# Engineering a nanobody against an NAD-dependent DNA ligase

The target, an NAD-dependent DNA ligase from Bacillales, or possibly one domain of it: MINKDNSEIIFFSDPVENLTHPFYKKQIVFTGALSTMTRSEASKQVKAYGGYLQGAVTQHTDFVVLGNKRRGISAKQHKAEQLIREGQDIQILIEDDFLWLISIPKKDDK

The starting binder, a nanobody (VHH): QVQLVETGGGLVQPGGSLRLSCTASGFTVYDEFMTWYRQAPGKQRELVAVIFRYGTRTNYTDSVRGRFTISRDNTKNMVYLQMNSLKPEDTAVYYCNVPRGDSWGQGTQVTVSS

This is the structural model for those sequences.
């Protein structure tokens, strides 16, 4: 019963203007290599939108991003699918979903 | 072949409501990341709402949060945008979009004016 309080303390001091972005104050896990960027580059993008990176899938994970260079189903993906079947609110994103979210269109058709 | 057709736009007074519909063919809306965008005259196209694949999880831009609701009907293969408490600044052409397939409809005009 002690794990819950530790994660909440970190978030209380950070009011940011990016409240509408789906990653804001969310926990993201990557699995499989991305075809478009390094893990370090992807991590910087998540942090730029106020998201948090986790190394393992837990019941507190919000998003699991599947890289296009993955081979088969990883242990992280298996864990996420199991938690989803148990009713946890985890969303699996393919790499194209992730790319779209970090590029939030500012398309100017003028 | 992917097609998206938006309907339900029109002229409405401030404070009014409209429900936009997006009819999809060539794919299953449940399996896709579905969005609504809008473009006002002289402005960039902006994201309004998203409904995530495999469920009912949604998100909204701040200017519409609490007033607009995105949803889908998997049996009709349709996506909706319920727009309440409409304001003149909501005036735009509204587009349904599938980001993964980069597919767009023709849009439907919403005009909020007295």
């Amino acid at each position: 019963m002690i794990n819950k309080d530790n994660s909440e303390i970190i978030f209380f001091s950070d009011p940011v203007e990016n409240l509408t972005h789906p990653f804001y104050k969310k926990q993201i896990v990557f699995t499989g290599a991305l075809s478009t960027m390094t893990r370090s580059e992807a991590s910087k993008q998540v942090k730029a939108y106020g998201g948090y990176l986790q190394g393992a899938v837990t019941q507190h994970t919000d998003f699991v991003v599947l890289g296009n260079k993955r081979r088969g189903i990883s242990a992280k993906q298996h864990k996420a699918e199991q938690l989803i079947r148990e009713g946890q609110d985890i969303q699996i994103l393919i790499e194209d979903d992730f790319l779209w979210l970090i590029s939030i269109p500012k398309k100017d058709d003028k | 072949q992917v097609q998206l057709v938006e309907t339900g736009g029109g002229l409405v007074q401030p404070g009014g409501s409209l429900r936009l519909s997006c009819t999809a063919s060539g794919f299953t809306v449940y399996d896709e990341f579905m969005t609504w965008y809008r473009q006002a005259p002289g402005k960039q196209r902006e994201l309004v709402a998203v409904i995530f694949r495999y469920g009912t999880r949604t998100n909204y831009t701040d200017s519409v949060r609490g007033r607009f609701t995105i949803s889908r009907d998997n049996t009709k293969n349709m996506v909706y945008l319920q727009m309440n408490s409409l304001k003149p600044e909501d005036t735009a052409v509204y587009y349904c979009n599938v980001p993964r397939g980069d597919s767009w409809g023709q849009g439907t005009q919403v005009t909020v004016s007295s």

The target site combines hydrophobic residues, including P22, F63, L93, W100 and L101, with the acidic D62, D89 and D97 and the N-terminal segment. Numbering is sequential along each chain and follows no antibody scheme. All structures and binding effects here are predicted by computation and have not been measured.

## The binding loops

The first variant changes F to I at position 33, in CDR1, and P to D at position 99, in CDR3. The starting design has no reliable placement on the target, so its contacts are unknown. With these edits introduced, predicted affinity falls. The variant cannot be placed either, and the start remains the best design so far.

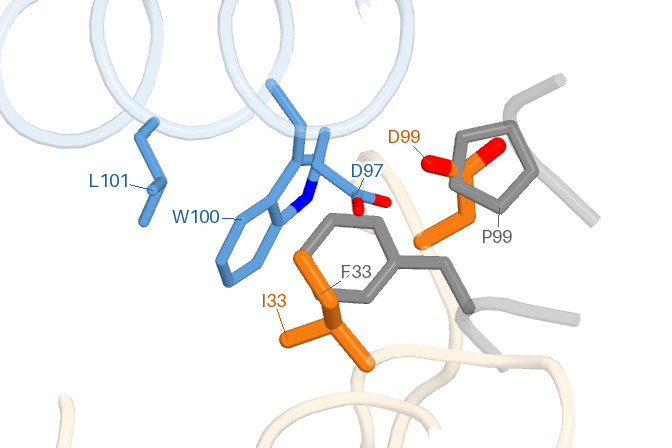
F to I at 33 and P to D at 99, with old side chains gray, new ones orange, and target D97, W100 and L101 blue. In every panel, a dashed line is a polar contact in that particular model; a bond that most other predictions lack is treated as absent in the text.

In CDR2, a variant changes F to A at position 52 and R to Q at position 57, removing a ring and a charge. Upon these edits, the complex is predicted to form less readily. No dependable contacts explain why.

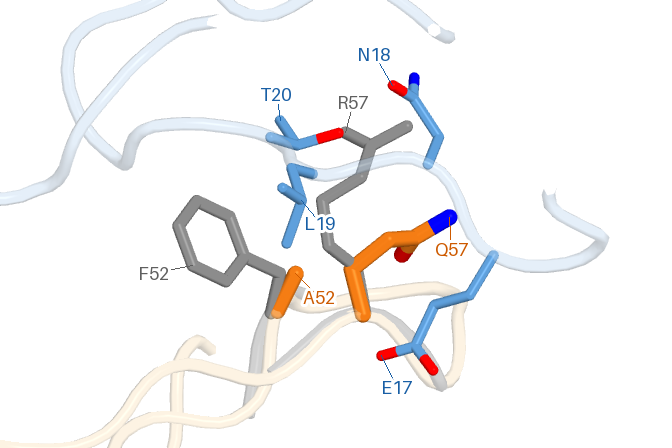
F to A at 52 and R to Q at 57, overlaid in the variant's pose near target E17, N18, L19 and T20.

Another changes R to N at position 53 and R to Y at position 57. Here replacing both arginines lowers predicted binding, and the placement stays uncertain.

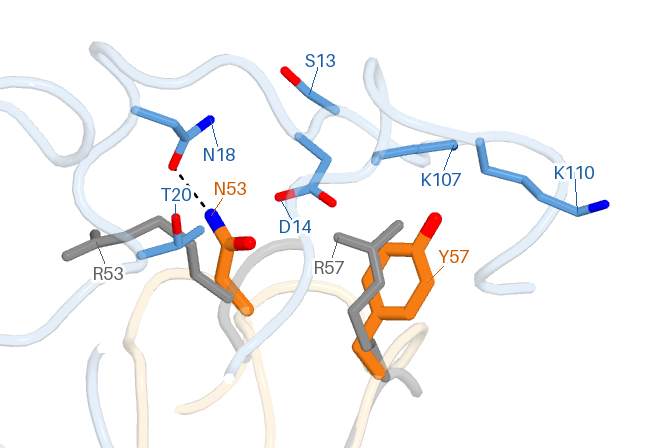
R to N at 53 and R to Y at 57, overlaid in the variant's pose near target D14, N18 and T20.

Next come F to I at position 52 and R to S at position 57. Their computed effect on binding is a probable impairment, again with no trustworthy structure to interpret.

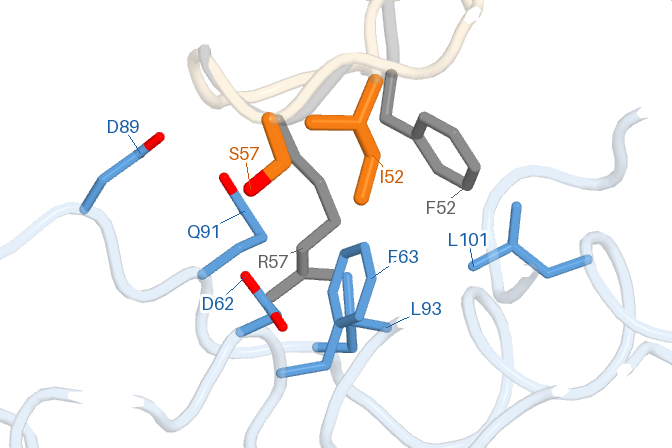
F to I at 52 and R to S at 57, overlaid in the variant's pose near target D62, F63, D89 and L93.

R to S at position 57 is then made alone. In a word, the prediction is worse. Arginine therefore seems useful here, although the unsettled pose cannot show how. None of these edits is kept.

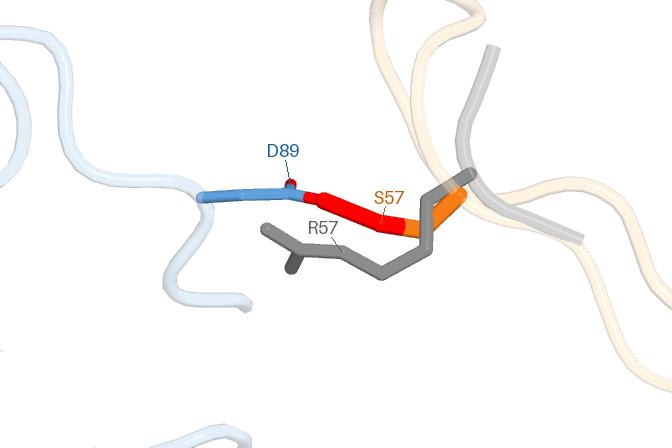
R to S at 57, overlaid in the variant's pose near target D89.

In CDR3, a variant changes G to Y at position 101 and D to F at position 102. With these rings introduced, predicted affinity rises, and both are carried forward. The binder now adopts a definite pose, yet neither new residue touches the target consistently. Replacing a flexible glycine may steady the loop, or losing an aspartate may ease the approach to an acidic surface; the contacts do not say.

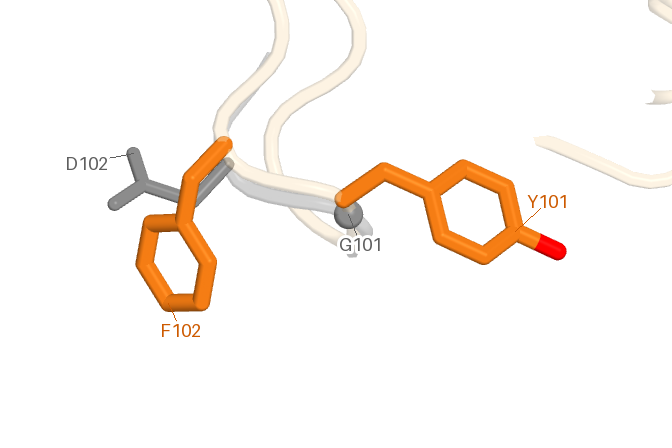
G to Y at 101 and D to F at 102, with no target residue near enough to draw.

## The hydrophobic patch and its acidic rim

The next variant changes F to W at position 52 and R to Q at position 100. Binder F52 rests against target P22, F63, Q91, L93 and L101, while R100 grazes target I94 and D96. Upon these edits, the complex is predicted to form far less readily, and they are dropped. The defined pose disappears. Tryptophan may be too bulky for the space phenylalanine fills, though the edits are not tested separately.

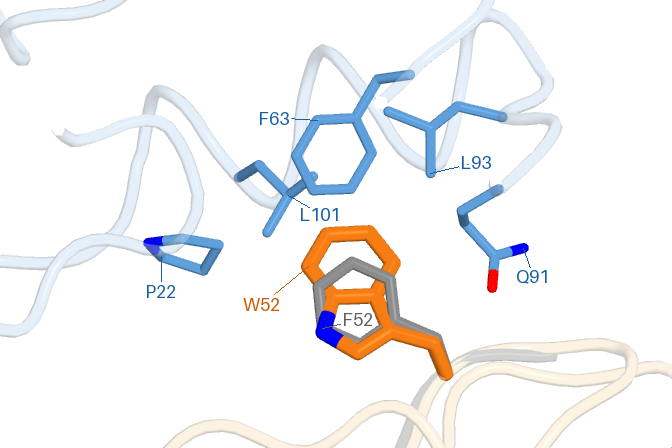
F to W at 52, overlaid in the earlier pose among target P22, F63, Q91, L93 and L101.

Consider R to M at position 53 with R to Y at position 57. Binder R53 forms a salt bridge with target D97, lies against I94 and makes a backbone hydrogen bond to Q91. Binder R57 pairs with target D62 and D89, bonds to the D89 backbone and touches F63, with the like-charged K26 nearby. Here the edits sharply lower predicted binding and are discarded. No reliable pose remains, plausibly because neutral side chains cannot replace the salt bridges.

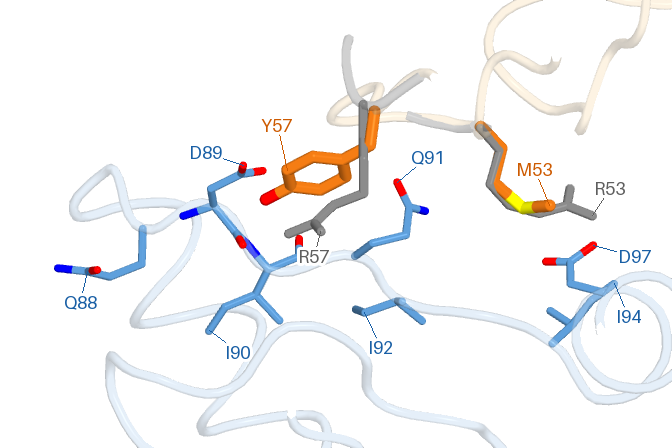
R to M at 53 and R to Y at 57, overlaid in the earlier pose near target D89, Q91, I94 and D97.

F to K at position 33 replaces a ring that contacts target L93, D97, W100 and L101. The computed effect is a severe impairment, so phenylalanine stays. The binder loses its placement. Although lysine could in principle pair with target D97, burying its charge among hydrophobic neighbors probably costs more than the pairing returns.

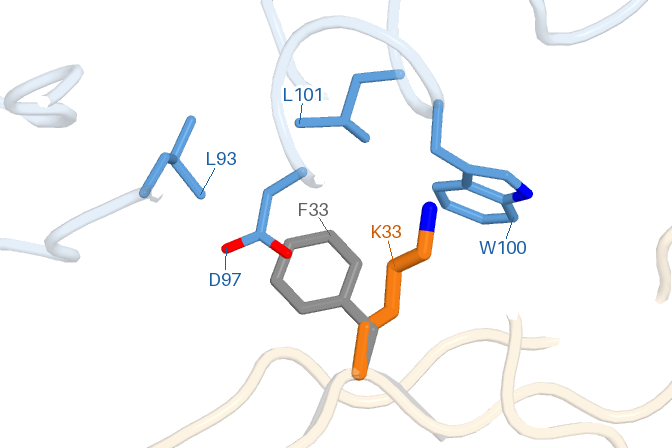
F to K at 33, overlaid in the earlier pose against target L93, D97, W100 and L101.

Another variant changes V to F at position 50 and N to H at position 59. Binder V50 touches target W100, while N59 meets target P22 and hydrogen-bonds to the T20 backbone. In a word, the prediction is better, and both edits are kept. In a shifted pose, F50 reaches target P22, W100, L101 and I104, H59 preserves the asparagine's contacts, and binder R57 is clear of target K26. Fuller coverage of the hydrophobic patch is a likely reason, but the gain belongs to the pair.

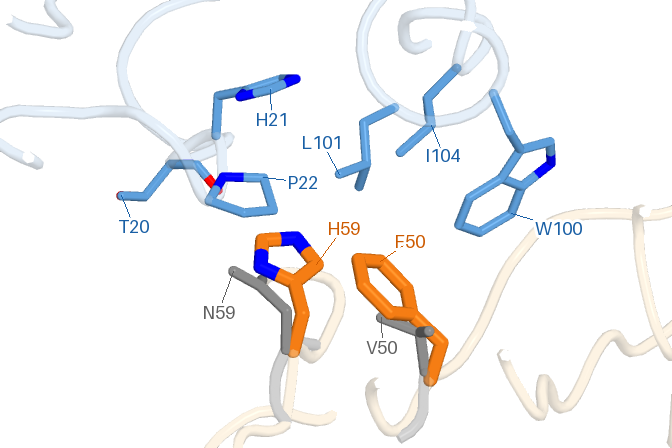
V to F at 50 and N to H at 59, with target T20, P22, W100, L101 and I104.

Next, R changes to N at both positions 57 and 100. Binder R57 holds its salt bridges to target D62 and D89, whereas R100 only brushes target I94. With the asparagines introduced, predicted affinity holds about steady, and the best design so far is unchanged. The pose shifts, with N57 hydrogen-bonding to target D89 and N100 lightly touching target D96 and W100. The salt bridges at 57 thus appear replaceable in this setting.

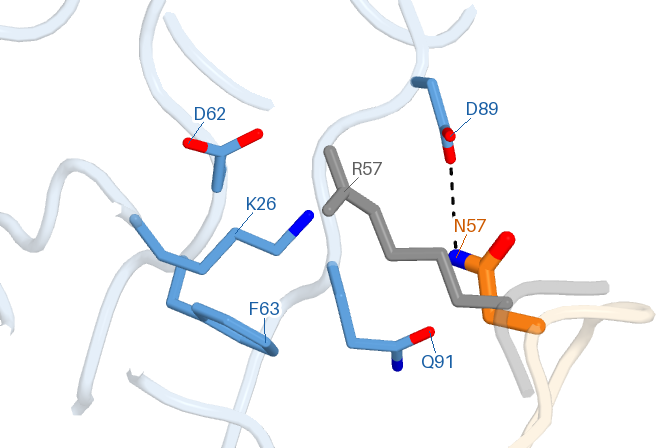
R to N at 57, with target K26, D62, F63, D89 and Q91.

A further variant changes H to K at position 59 and R to Y at position 100. Binder H59 contacts target T20 and P22, and R100 still skims target I94. Upon these edits, the complex is expected to form far less readily, and neither is retained. The pose becomes uncertain, leaving no contacts to show which edit is responsible.

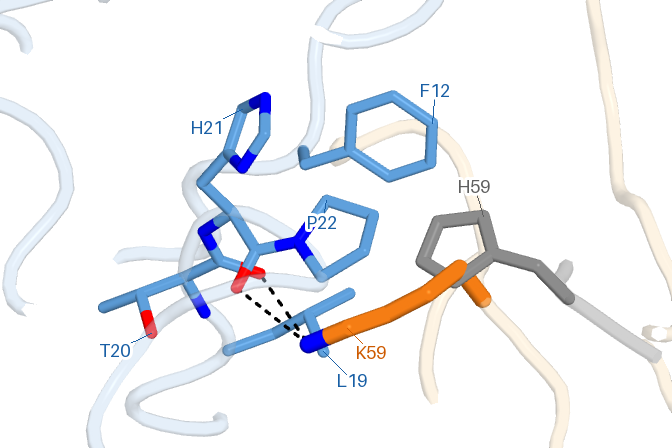
H to K at 59, with target F12, L19, T20, H21 and P22.

## Around the target's D97, W100 and N-terminus

R to F at position 100 alone replaces the arginine that hardly reaches target I94. Here the edit raises predicted binding and is carried forward. The pose shifts, and F100 nestles against target D5, N6, L99 and W100, with a backbone-to-backbone hydrogen bond to D5. Binder F27 and E32 also gain contact with target I2, and E32 forms a salt bridge with target K4. The ring seems to help bring the target's N-terminal segment into the interface.

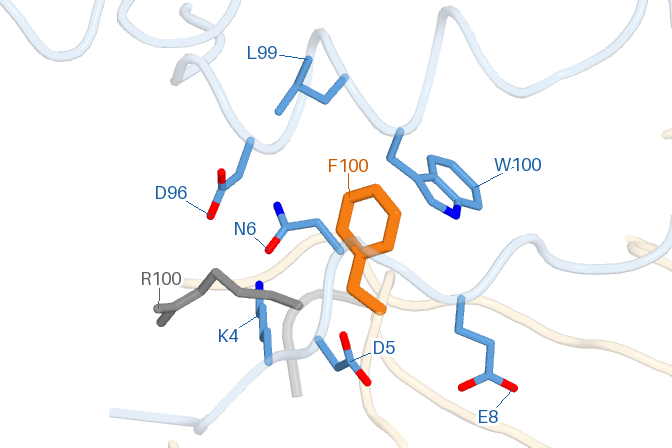
R to F at 100, overlaid in the variant's pose near target D5, N6, L99 and W100.

R to L at position 53 removes the arginine that pairs with target D97 and contacts Q91 and I94, and that now lies near the target's positive K4. The computed effect is a large impairment, so arginine stays. The variant has no dependable pose. The salt bridge probably outweighs any repulsion from K4, and leucine cannot supply it.

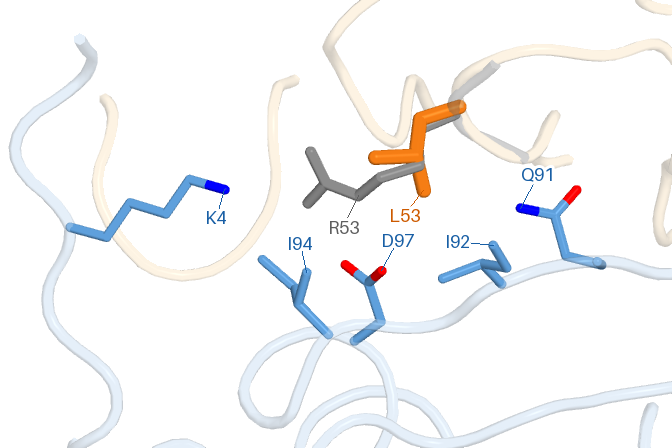
R to L at 53, overlaid in the earlier pose near target K4, Q91, I94 and D97.

F to I at position 100 replaces the ring lying against target D5, N6, L99 and W100. In a word, the prediction is worse, and phenylalanine is retained. In a shifted pose, I100 touches only target D96, and binder F27 and E32 lose their N-terminal contacts. Hydrophobicity alone seems insufficient without the reach and flat face of the ring.

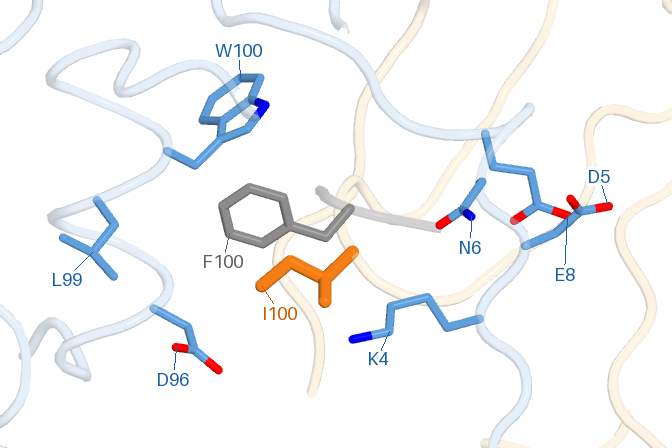
F to I at 100, with target D5, N6, D96, L99 and W100.

Another variant changes F to T at position 33 and H to V at position 59. Binder F33 lies against target L93, D97, W100 and L101, while H59 bonds to the target's T20 backbone and touches H21 and P22. With these smaller residues introduced, predicted affinity rises, and both are kept. T33 hydrogen-bonds to target D97, and V59 rests on target P22. Elsewhere, binder F52 gains target L101 and binder D62 makes a backbone hydrogen bond with target N18, although binder F50 loses target I104. Unlike lysine, threonine may satisfy D97 without burying a charge, but neither edit can be credited alone.

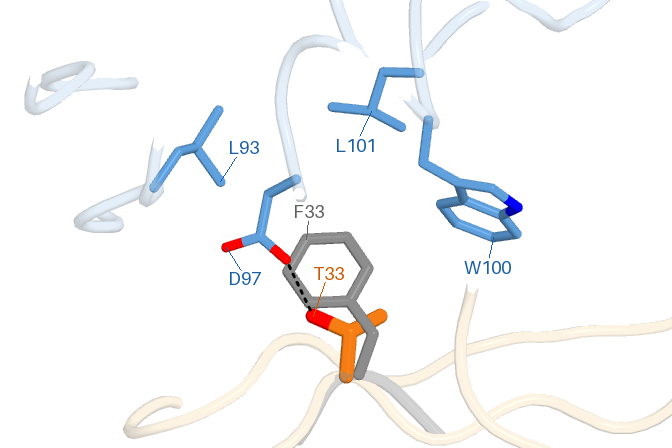
F to T at 33, with target L93, D97, W100 and L101.

T to I at position 35 enlarges a CDR1 residue that touches target W100. Upon this edit, the complex is predicted to form less readily, so threonine stays. I35 still meets W100, but binder F27 and E32 lose target I2, and the salt bridge to target K4 breaks. The added bulk may disturb the fit against the N-terminal segment.

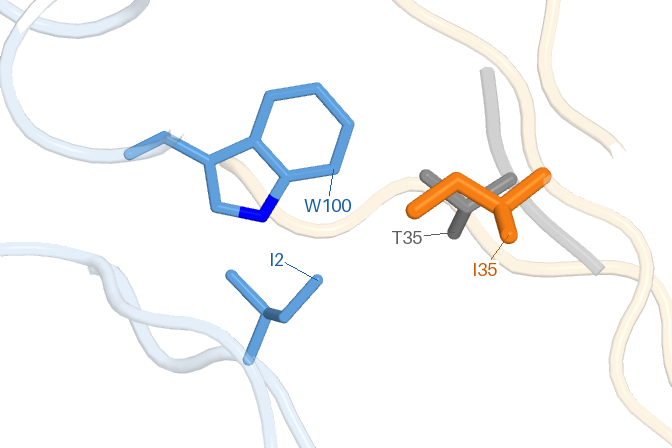
T to I at 35, with target I2 and W100.

## The whole interface

The best design overall carries T33, F50, V59, F100, Y101 and F102, and is predicted to bind far better than the start.

Its sequence: QVQLVETGGGLVQPGGSLRLSCTASGFTVYDETMTWYRQAPGKQRELVAFIFRYGTRTVYTDSVRGRFTISRDNTKNMVYLQMNSLKPEDTAVYYCNVPFYFSWGQGTQVTVSS

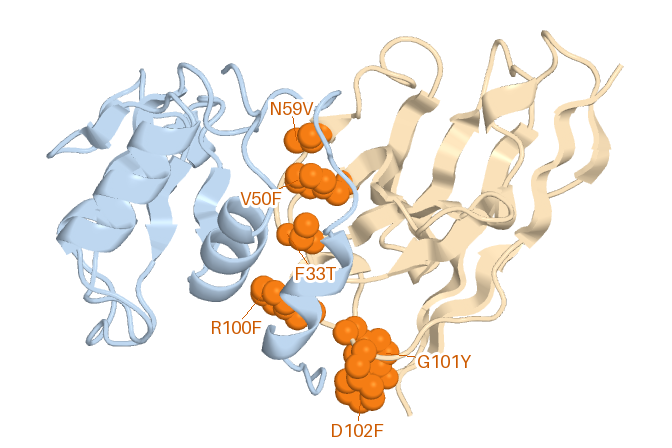
The final complex, with the target pale blue, the binder pale orange, and side chains that differ from the start as orange spheres.

The predictions favor a binder that covers the hydrophobic patch with phenylalanines: F50 on target W100 and L101, and F52 on target F63, L93 and L101. They also favor aromatic residues in CDR3. Binder F100 spans target W100 and the N-terminal segment, while Y101 and F102, introduced together, end up against target I2 and E8.

Along the acidic rim, the models prefer arginine at binder position 53, paired with target D97. Arginine also suits position 57, although asparagine is tolerated in one paired variant. A small hydrogen-bonding residue at 33 and a compact hydrophobic one at 59 work well together.

The predictions argue against lysine at 33, leucine at 53, and isoleucine at 35 or 100. Replacing F52 also looks risky, although that evidence comes only from paired edits.